# Fitting a nanobody to an Intrasporangium anti-sigma-factor antagonist

The site on this anti-sigma-factor antagonist from Intrasporangium posed a problem of mixed chemistry. A helical face placed greasy leucines and alanines close to charged side chains, while a neighboring strand offered backbone groups for hydrogen bonding. A binder had to cover the nonpolar surface without stranding the polar groups around it.

Target sequence, possibly one domain of the protein: MEDVNESGLVHVTLDERSLPHDLLLLRASTAECLTRGRGSVVVDISSLRRLSSETIAALLWTRRKCSGLGIGFTIVGARAAAAQSLSRCGMAEQLTVGGG

Starting nanobody: QVQLQESGGGLVQPGGSLRLSCAASGRTVSGYAMSWFRQAPGKEREFVAVAMPRSGRTFYADSVQGRFTVSRDDAKNTVYLQMNSLKPEDTAVYYCAIKRVFSSTPSPYYWGQGTQVTVSS

Modelled complex:
């Protein structure tokens, strides 16, 4: 059966070769957290050298939705260029250690 | 540990319909997003549709919106793709794929073997 602790943790990895689907899955999986009203979202961008405008927009959307319901949102694995892009658009607080 | 088997593919005329099935074994699918992808010869694999486990929400690629319907039957560990108004451009190998939505660690996709759909007069 499943989730003994009901963690509500969503992990989404964004990959260059499947990015349109990964972004859709991020939106869909985040909506599952929002439906529960609790949980957290972790997005792994370690495979992305640079962030497209679509990716940045999706991450901003995710932050907005999560923050409105007190759901945690963290971005992991940002490489240097990606981390700079996220800092420039005001998402530095969502970053954790990026290898970069 | 998870095995996925697609079925229901075949040859159909333009404007026709097919229903694909994908049965999972080795694990229940109740916590998984269940997706369909397709790959035409010489092209990259592309997303077709997904059915989310808890909300029941479905999402579609623009190219199939309004013509294809994804559904799931968790009691049978099965996802379906109803394909209507088929066009030659829908010709491809169709793959089932599943991924756990809620997990304490990153979860992988599990992929099926694929089933051929050919739309031709």
């Amino acid at each position: 059966m499943e989730d003994v602790n009901e963690s509500g943790l969503v992990h989404v990895t964004l990959d260059e070769r499947s990015l349109p689907h990964d972004l859709l899955l991020l939106r869909a999986s985040t909506a599952e957290c929002l439906t529960r009203g609790r949980g957290s979202v972790v997005v792994d961008i370690s495979s992305l050298r640079r962030l497209s405008s679509e990716t940045i927009a999706a991450l901003l959307w995710t932050r907005r939705k999560c923050s409105g319901l007190g759901i945690g949102f963290t971005i992991v694995g940002a490489r240097a260029a990606a981390a700079q892009s996220l800092s420039r658009c005001g998402m530095a607080e969502q970053l954790t250690v990026g290898g970069g | 540990q998870v095995q996925l088997q697609e079925s229901g593919g075949g040859l159909v005329q333009p404007g026709g319909s097919l229903r694909l099935s994908c049965a999972a074994s080795g694990r229940t699918v109740s916590g998984y997003a269940m997706s369909w992808f397709r790959q035409a010869p010489g092209k990259e694999r592309e997303f077709v549709a997904v059915a989310m486990p808890r909300s029941g929400r479905t999402f579609y690629a623009d190219s199939v919106q309004g013509r294809f319907t994804v559904s799931r039957d968790d009691a049978k560990n099965t996802v379906y793709l109803q394909m209507n108004s088929l066009k030659p451009e829908d010709t491809a190998v169709y793959y089932c794929a599943i991924k756990r939505v809620f997990s304490s660690t990153p979860s992988p996709y599990y992929w099926g073997q694929g089933t051929q759909v050919t739309v031709s007069s």

Residues are numbered sequentially along each chain, not by an antibody scheme. All structures and changes in binding were computed from a model's assessment of each variant's interface, not measured.

Initially, the nanobody's framework met target His21 and Leu24, its CDR2 loop lay along the helix around target Ala28 and Glu32, and its CDR3 loop spanned helix and strand.

## Step 1: F102Y

Phe102 in CDR3 nestled among target Gly8, Val10, Glu32, Cys33 and Arg36. With tyrosine there, the design ranked far worse than the start. No reliable binding pose emerged, but the added hydroxyl may have lacked room or a hydrogen-bond partner between strand and helix.

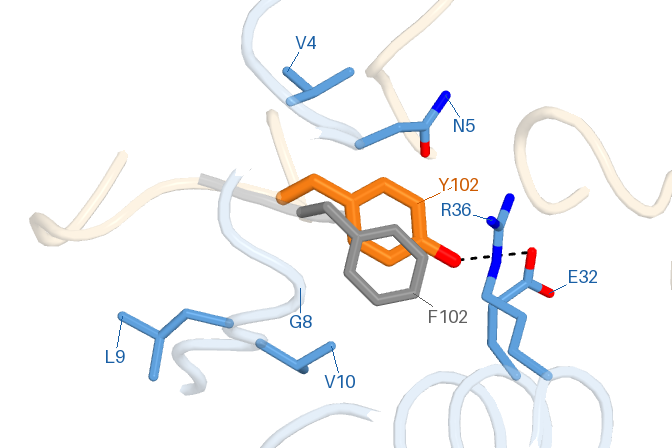
F102Y near target Val10, Glu32 and Arg36, with the old side chain in gray, the new one in orange and target residues in blue. Each close-up shows one of several predicted models, with close polar atoms joined by dashes; some don't hold up in repeat predictions, and the text doesn't count them.

## Step 2: S104L

Ser104 in CDR3 only grazed Leu9 and His11 on the target strand. The leucine variant was expected to be a much weaker binder and could not be placed with confidence. A branched, greasy group was perhaps a poor match for this partly polar edge.

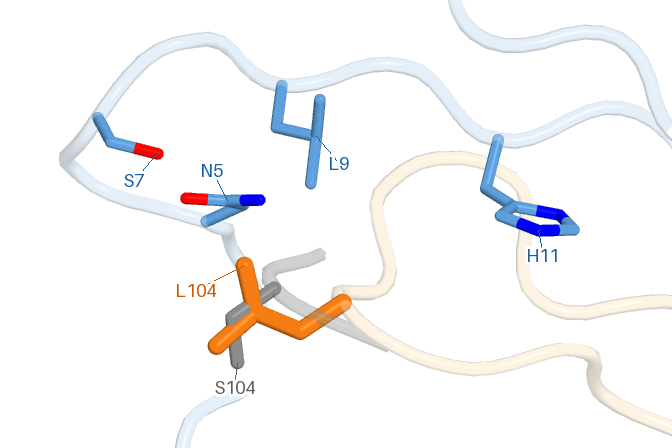
S104L beside target Asn5, Ser7, Leu9 and His11.

## Step 3: S35R+R57K+T105Q

All three original residues made light contact: Ser35 in CDR1 with target His21, Arg57 in CDR2 with target Ala31, Glu32 and Thr35, and Thr105 in CDR3 with target His11. The combination ranked far worse and gave no dependable pose. A long arginine might have crowded target His21, though no mutation could be blamed individually.

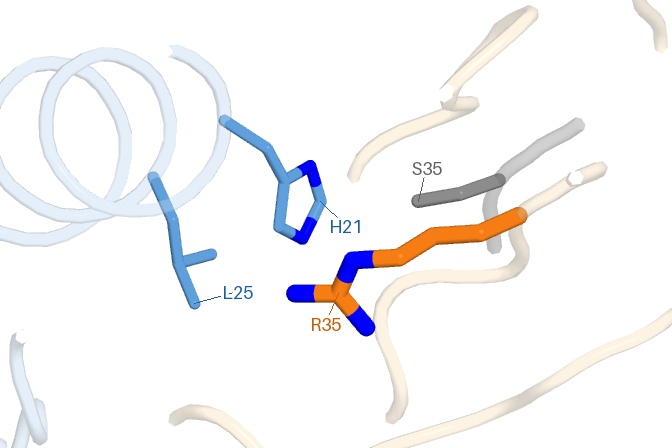
S35R with target His21 and Leu25.

## Step 4: R57Q+P106H

Binder Arg57 skimmed the target helix, and Pro106 in CDR3 rested against target His11. This pair ranked better than the start and became the best design so far.

His106 formed a backbone hydrogen bond with target His11 and another hydrogen bond with Thr13. Gln57 merely brushed target Ala31, while binder Pro53 gained packing against target Glu32. Unlike proline, histidine can donate hydrogen bonds, which plausibly suited the polar strand, although neither mutation was tested alone.

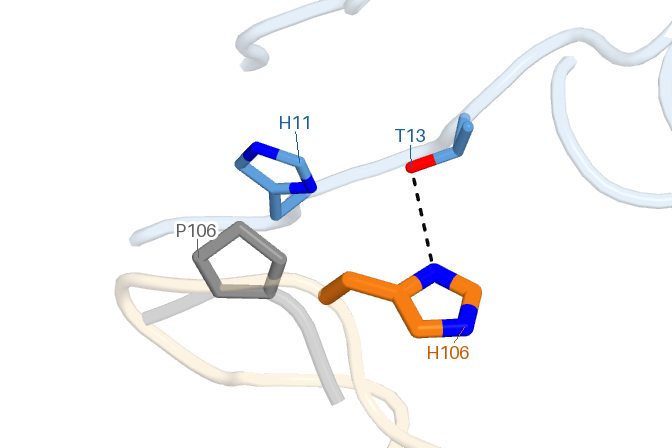
P106H alongside target His11 and Thr13.

## Step 5: S104Y+T105R

Binder Ser104 lightly touched target Leu9 and His11, and its neighbor Thr105 just reached that histidine. Enlarging both gave a much weaker predicted binder than the best design so far, with no trustworthy pose. Two bulky groups may have disturbed the adjacent backbone hydrogen bond between binder Ser103 and target Leu9.

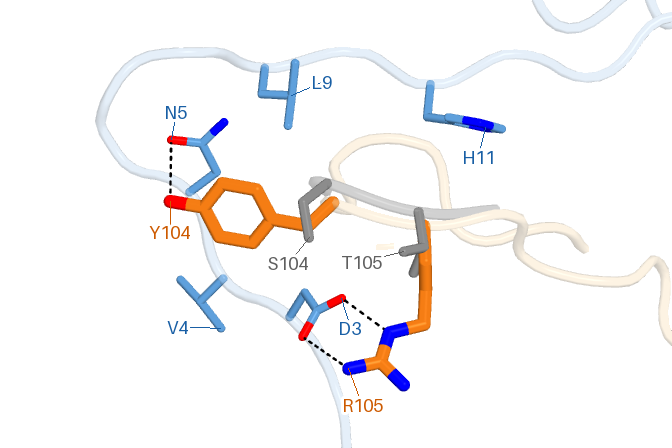
S104Y+T105R near target Asn5, Leu9 and His11.

## Step 6: S30F+F59S

Ser30 in CDR1 had no consistent target contact, whereas Phe59 in CDR2 covered target Leu24 and Ala28. The variant ranked far worse, and its placement was uncertain. Stripping an aromatic ring from a nonpolar patch was the likelier cause, but an effect of S30F could not be excluded.

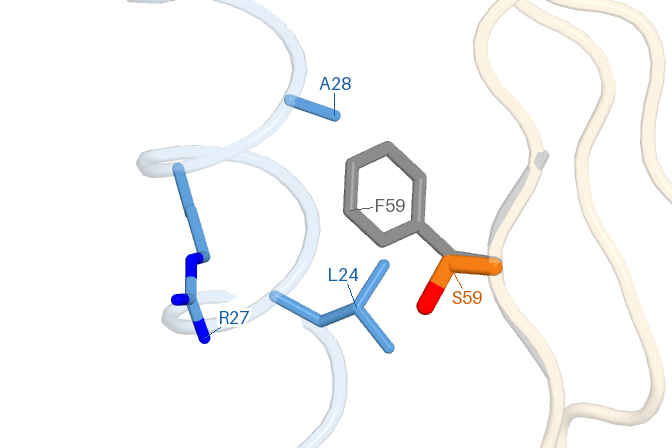
F59S, laid onto the earlier design's pose, with target Leu24, Arg27 and Ala28.

## Step 7: K99I

Lys99 in CDR3 leaned on target Leu25. Isoleucine was expected to make a far weaker binder, and no convincing complex was found. Lysine can pack through its flexible carbon chain while keeping its charge in water. The shorter isoleucine, branched near the backbone, probably could not reproduce that shape.

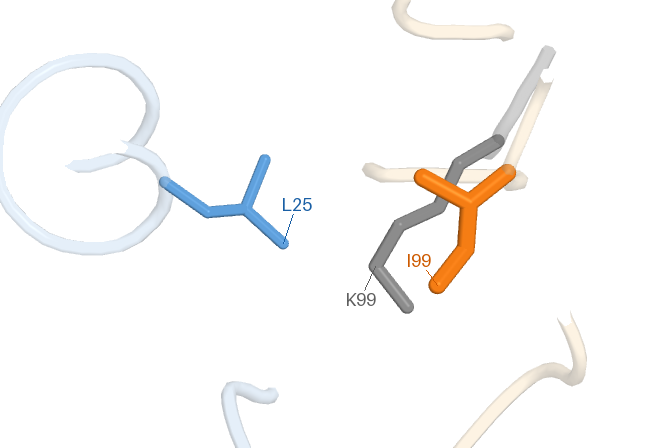
K99I next to target Leu25.

## Step 8: S104R

Binder Ser104, at the fringe of target Leu9 and His11, became arginine. The ranking hardly moved, and the mutation was set aside. Arg104 additionally reached target Asp3 and Asn5, but all its contacts were faint, suggesting that a flexible polar chain fitted without adding much.

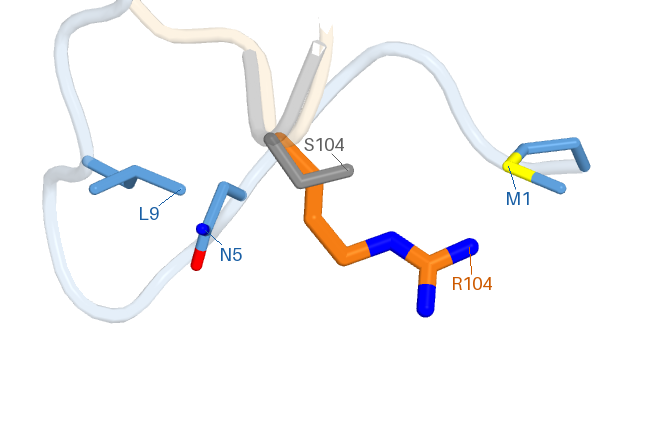
S104R with target Met1, Asn5 and Leu9.

## Step 9: V50I+S104R+T105S

Val50 in CDR2 grazed target Leu24, while binder Ser104 and Thr105 lay loosely along the strand. Together, these mutations were expected to give a stronger binder, and all three were carried forward.

Arg104 now packed against target Leu9, Ile50 lightly touched target Leu24 and Leu25, and Ser105 stayed near target His11. Since S104R alone had made little difference, the gain apparently required one or both companions. Isoleucine may have filled space over the helix, or serine may have let the loop settle.

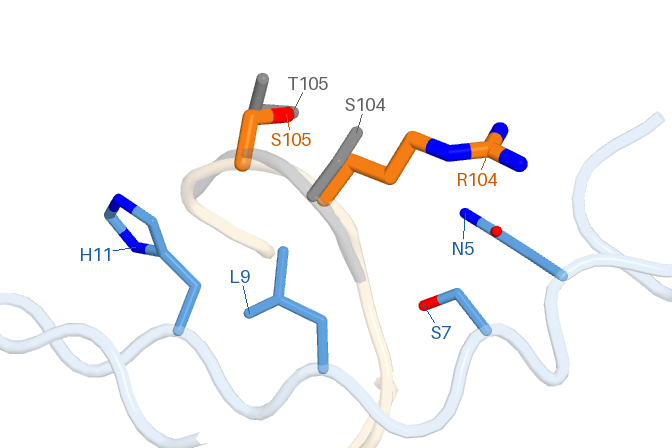
S104R+T105S beside target Asn5, Ser7, Leu9 and His11.

## Step 10: R27K+V101Y

The binder's Arg27, in CDR1, made no lasting target contact, while Val101 in CDR3 sat against the helix at target Glu32. This variant ranked far below the best design so far and lacked a credible pose. Tyrosine was probably too large for the valine's place, although its effect was not separated from that of R27K.

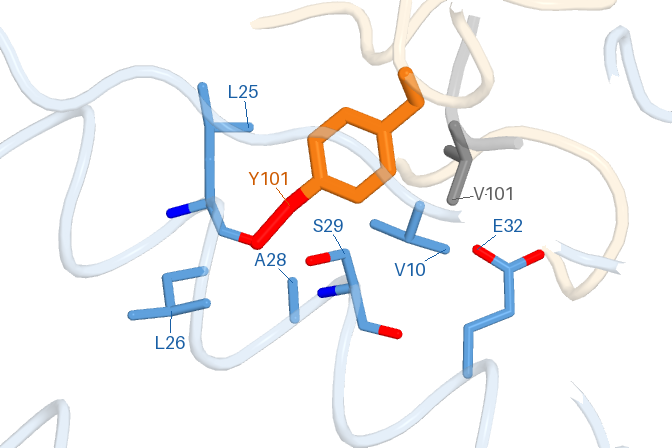
V101Y among target Val10, Leu25, Ser29 and Glu32.

## Step 11: R100K+S105D

In CDR3, Arg100 just reached target Asn5, and Ser105 brushed target His11. Predicted binding was essentially unchanged, so the pair was not kept. Lys100 and Asp105 made the same marginal contacts, consistent with peripheral positions where even a new negative charge mattered little.

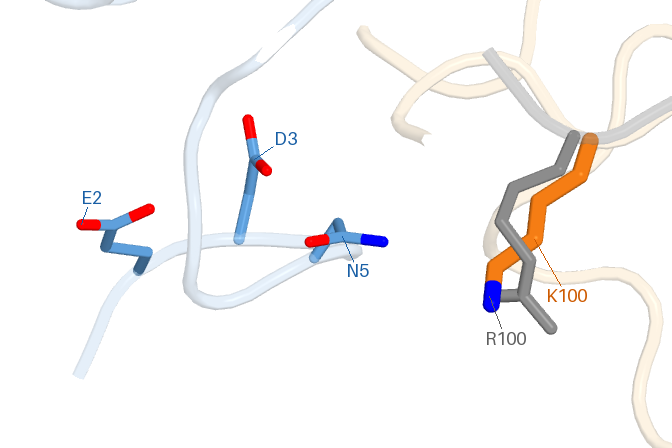
R100K near target Glu2, Asp3 and Asn5.

## Step 12: R104N

Binder Arg104 lay against target Leu9. Asparagine ranked about level with it, and arginine stayed. Asn104 preserved the packing, which suggested that this contact needed neither a positive charge nor a long side chain.

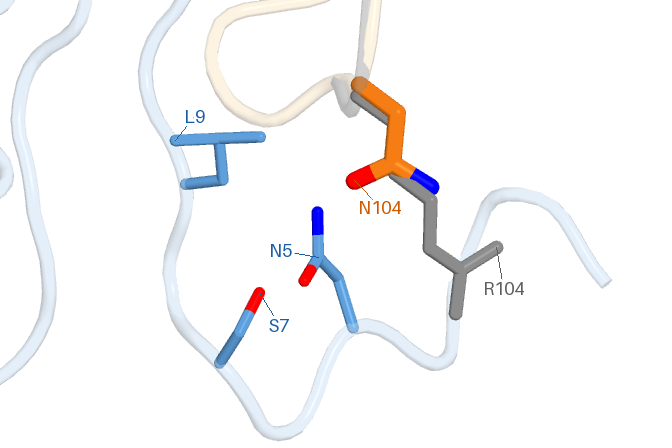
R104N with target Asn5, Ser7 and Leu9.

## Step 13: R54L

Arg54 in CDR2 formed a salt bridge with target Glu6 and a backbone hydrogen bond with Glu32, and sat close to the target's positively charged Arg36. The leucine variant ranked better and became the best design so far.

Leu54 kept the backbone bond and packed against target Thr35 and Arg36. Removing charge repulsion while covering the nonpolar parts of those side chains apparently outweighed the lost salt bridge. Surface salt bridges often contribute little because water competes for both partners.

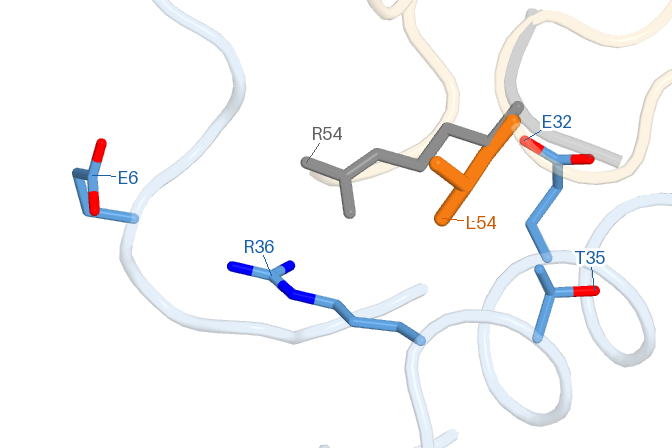
R54L with target Glu6, Glu32, Thr35 and Arg36.

## Step 14: S105V

Binder Ser105 had only a glancing contact with target His11. With valine, the design was expected to bind about as well, and serine was retained. Val105 touched the histidine just as lightly, and binder Arg104 lost its packing on target Leu9, hinting that this packing was dispensable.

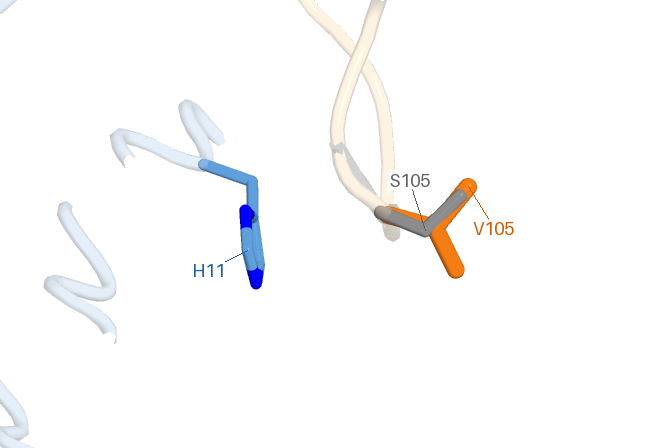
S105V beside target His11.

## Step 15: V101L

Binder Val101 pressed against target Glu32. Lengthening it to leucine made the design rank worse. Leu101 reached target Ser29 as well, and binder Ser55 gained contact with target Thr35. However, binder Pro53 and Phe102 lost their packing on target Glu32, as did binder Leu54 on target Thr35. The larger side chain seemed to gain contact by displacing its neighbors.

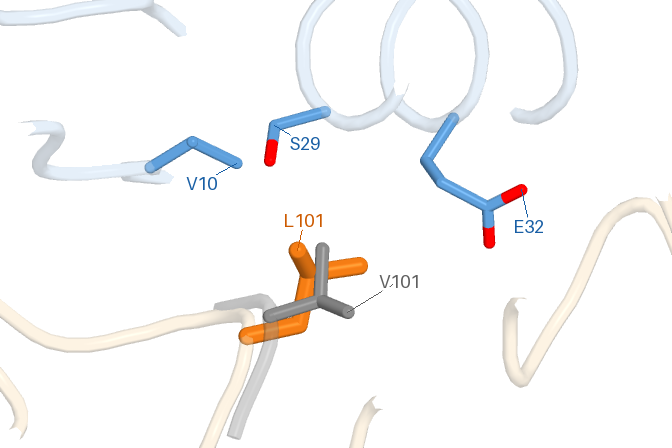
V101L with target Val10, Ser29 and Glu32.

## Step 16: P53G+L54R

In CDR2, Pro53 rested on target Glu32, while Leu54 made a backbone hydrogen bond to it and covered target Thr35 and Arg36. A weaker binder was predicted for the double mutant.

Gly53 scarcely reached the glutamate. Arg54 kept the backbone bond but again put positive charge beside target Arg36, and binder Phe102 lost its packing on target Cys33. Undoing step 13 probably explained at least part of the decline, and glycine may also have loosened the loop.

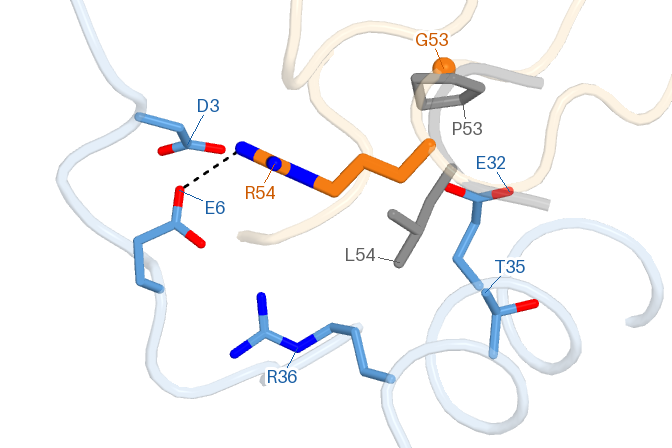
P53G+L54R near target Glu6, Glu32, Thr35 and Arg36.

## Step 17: S55R+V101L

Ser55 in CDR2 held target Glu32 through backbone and side-chain hydrogen bonds, and binder Val101 packed against the same residue. The pair ranked far worse.

Arg55 gave up those bonds and lay against target Thr35, while Leu101 again met target Ser29 and Glu32. Binder Leu54 and Arg104 lost their packing on target Thr35 and Leu9, respectively. The drop exceeded that for V101L alone, pointing to S55R and probably to the missing hydrogen bonds. An opposite charge did not guarantee a salt bridge.

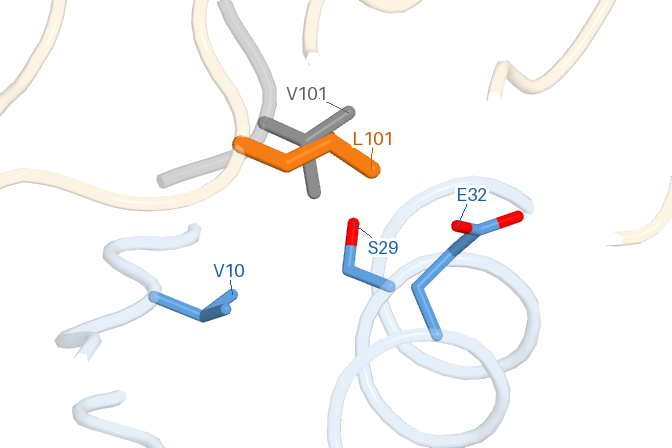
V101L beside target Val10, Ser29 and Glu32.

## Step 18: T28N+L54R+S55G

Thr28 in CDR1 had no stable target contact, binder Leu54 covered target Thr35 and Arg36, and both Leu54 and Ser55 hydrogen-bonded to target Glu32. The result was expected to be a far weaker binder. Without a reliable pose the cause remained uncertain, but restored repulsion and the loss of serine's hydroxyl would fit the earlier steps.

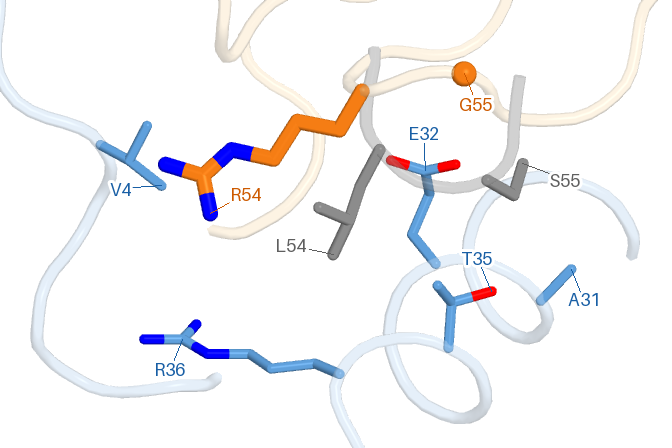
L54R+S55G, laid onto the earlier design's pose, with target Glu32, Thr35 and Arg36.

## The final design and what the predictions favored

The best design overall came from step 13 and carried V50I+R54L+R57Q+S104R+T105S+P106H. It ranked far better than the start, and its interface was predicted with confidence.

Final nanobody: QVQLQESGGGLVQPGGSLRLSCAASGRTVSGYAMSWFRQAPGKEREFVAIAMPLSGQTFYADSVQGRFTVSRDDAKNTVYLQMNSLKPEDTAVYYCAIKRVFSRSHSPYYWGQGTQVTVSS

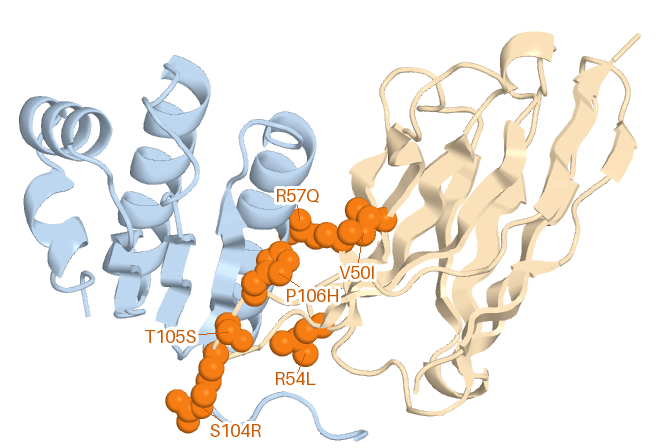
The whole final complex, with the target in pale blue, the binder in pale orange and side chains that differ from the start as orange spheres.

Along the helix, the predictions favored aromatic cover: binder Phe59 over target Leu24, Arg27 and Ala28, with binder Phe37, Phe47 and Tyr109, which were never varied, around target His21. In CDR3 they favored a close fit, with flexible Lys99, compact Val101 and the nonpolar ring of Phe102. Even modest enlargement of the last two was costly.

Around target Glu32, the preferred CDR2 offered Pro53 for packing and Ser55 for hydrogen bonds, with neutral Leu54 instead of a positive charge beside target Arg36.

Along the strand, the favored design hydrogen-bonded through binder Ser103 to target Leu9, and through binder His106 to target His11 and Thr13. Binder position 104 accepted polar serine, arginine or asparagine, and position 105 accepted several small residues. The predictions argued against leucine at 104 and, less certainly because they appeared only in combinations, against tyrosine there or long side chains at 105.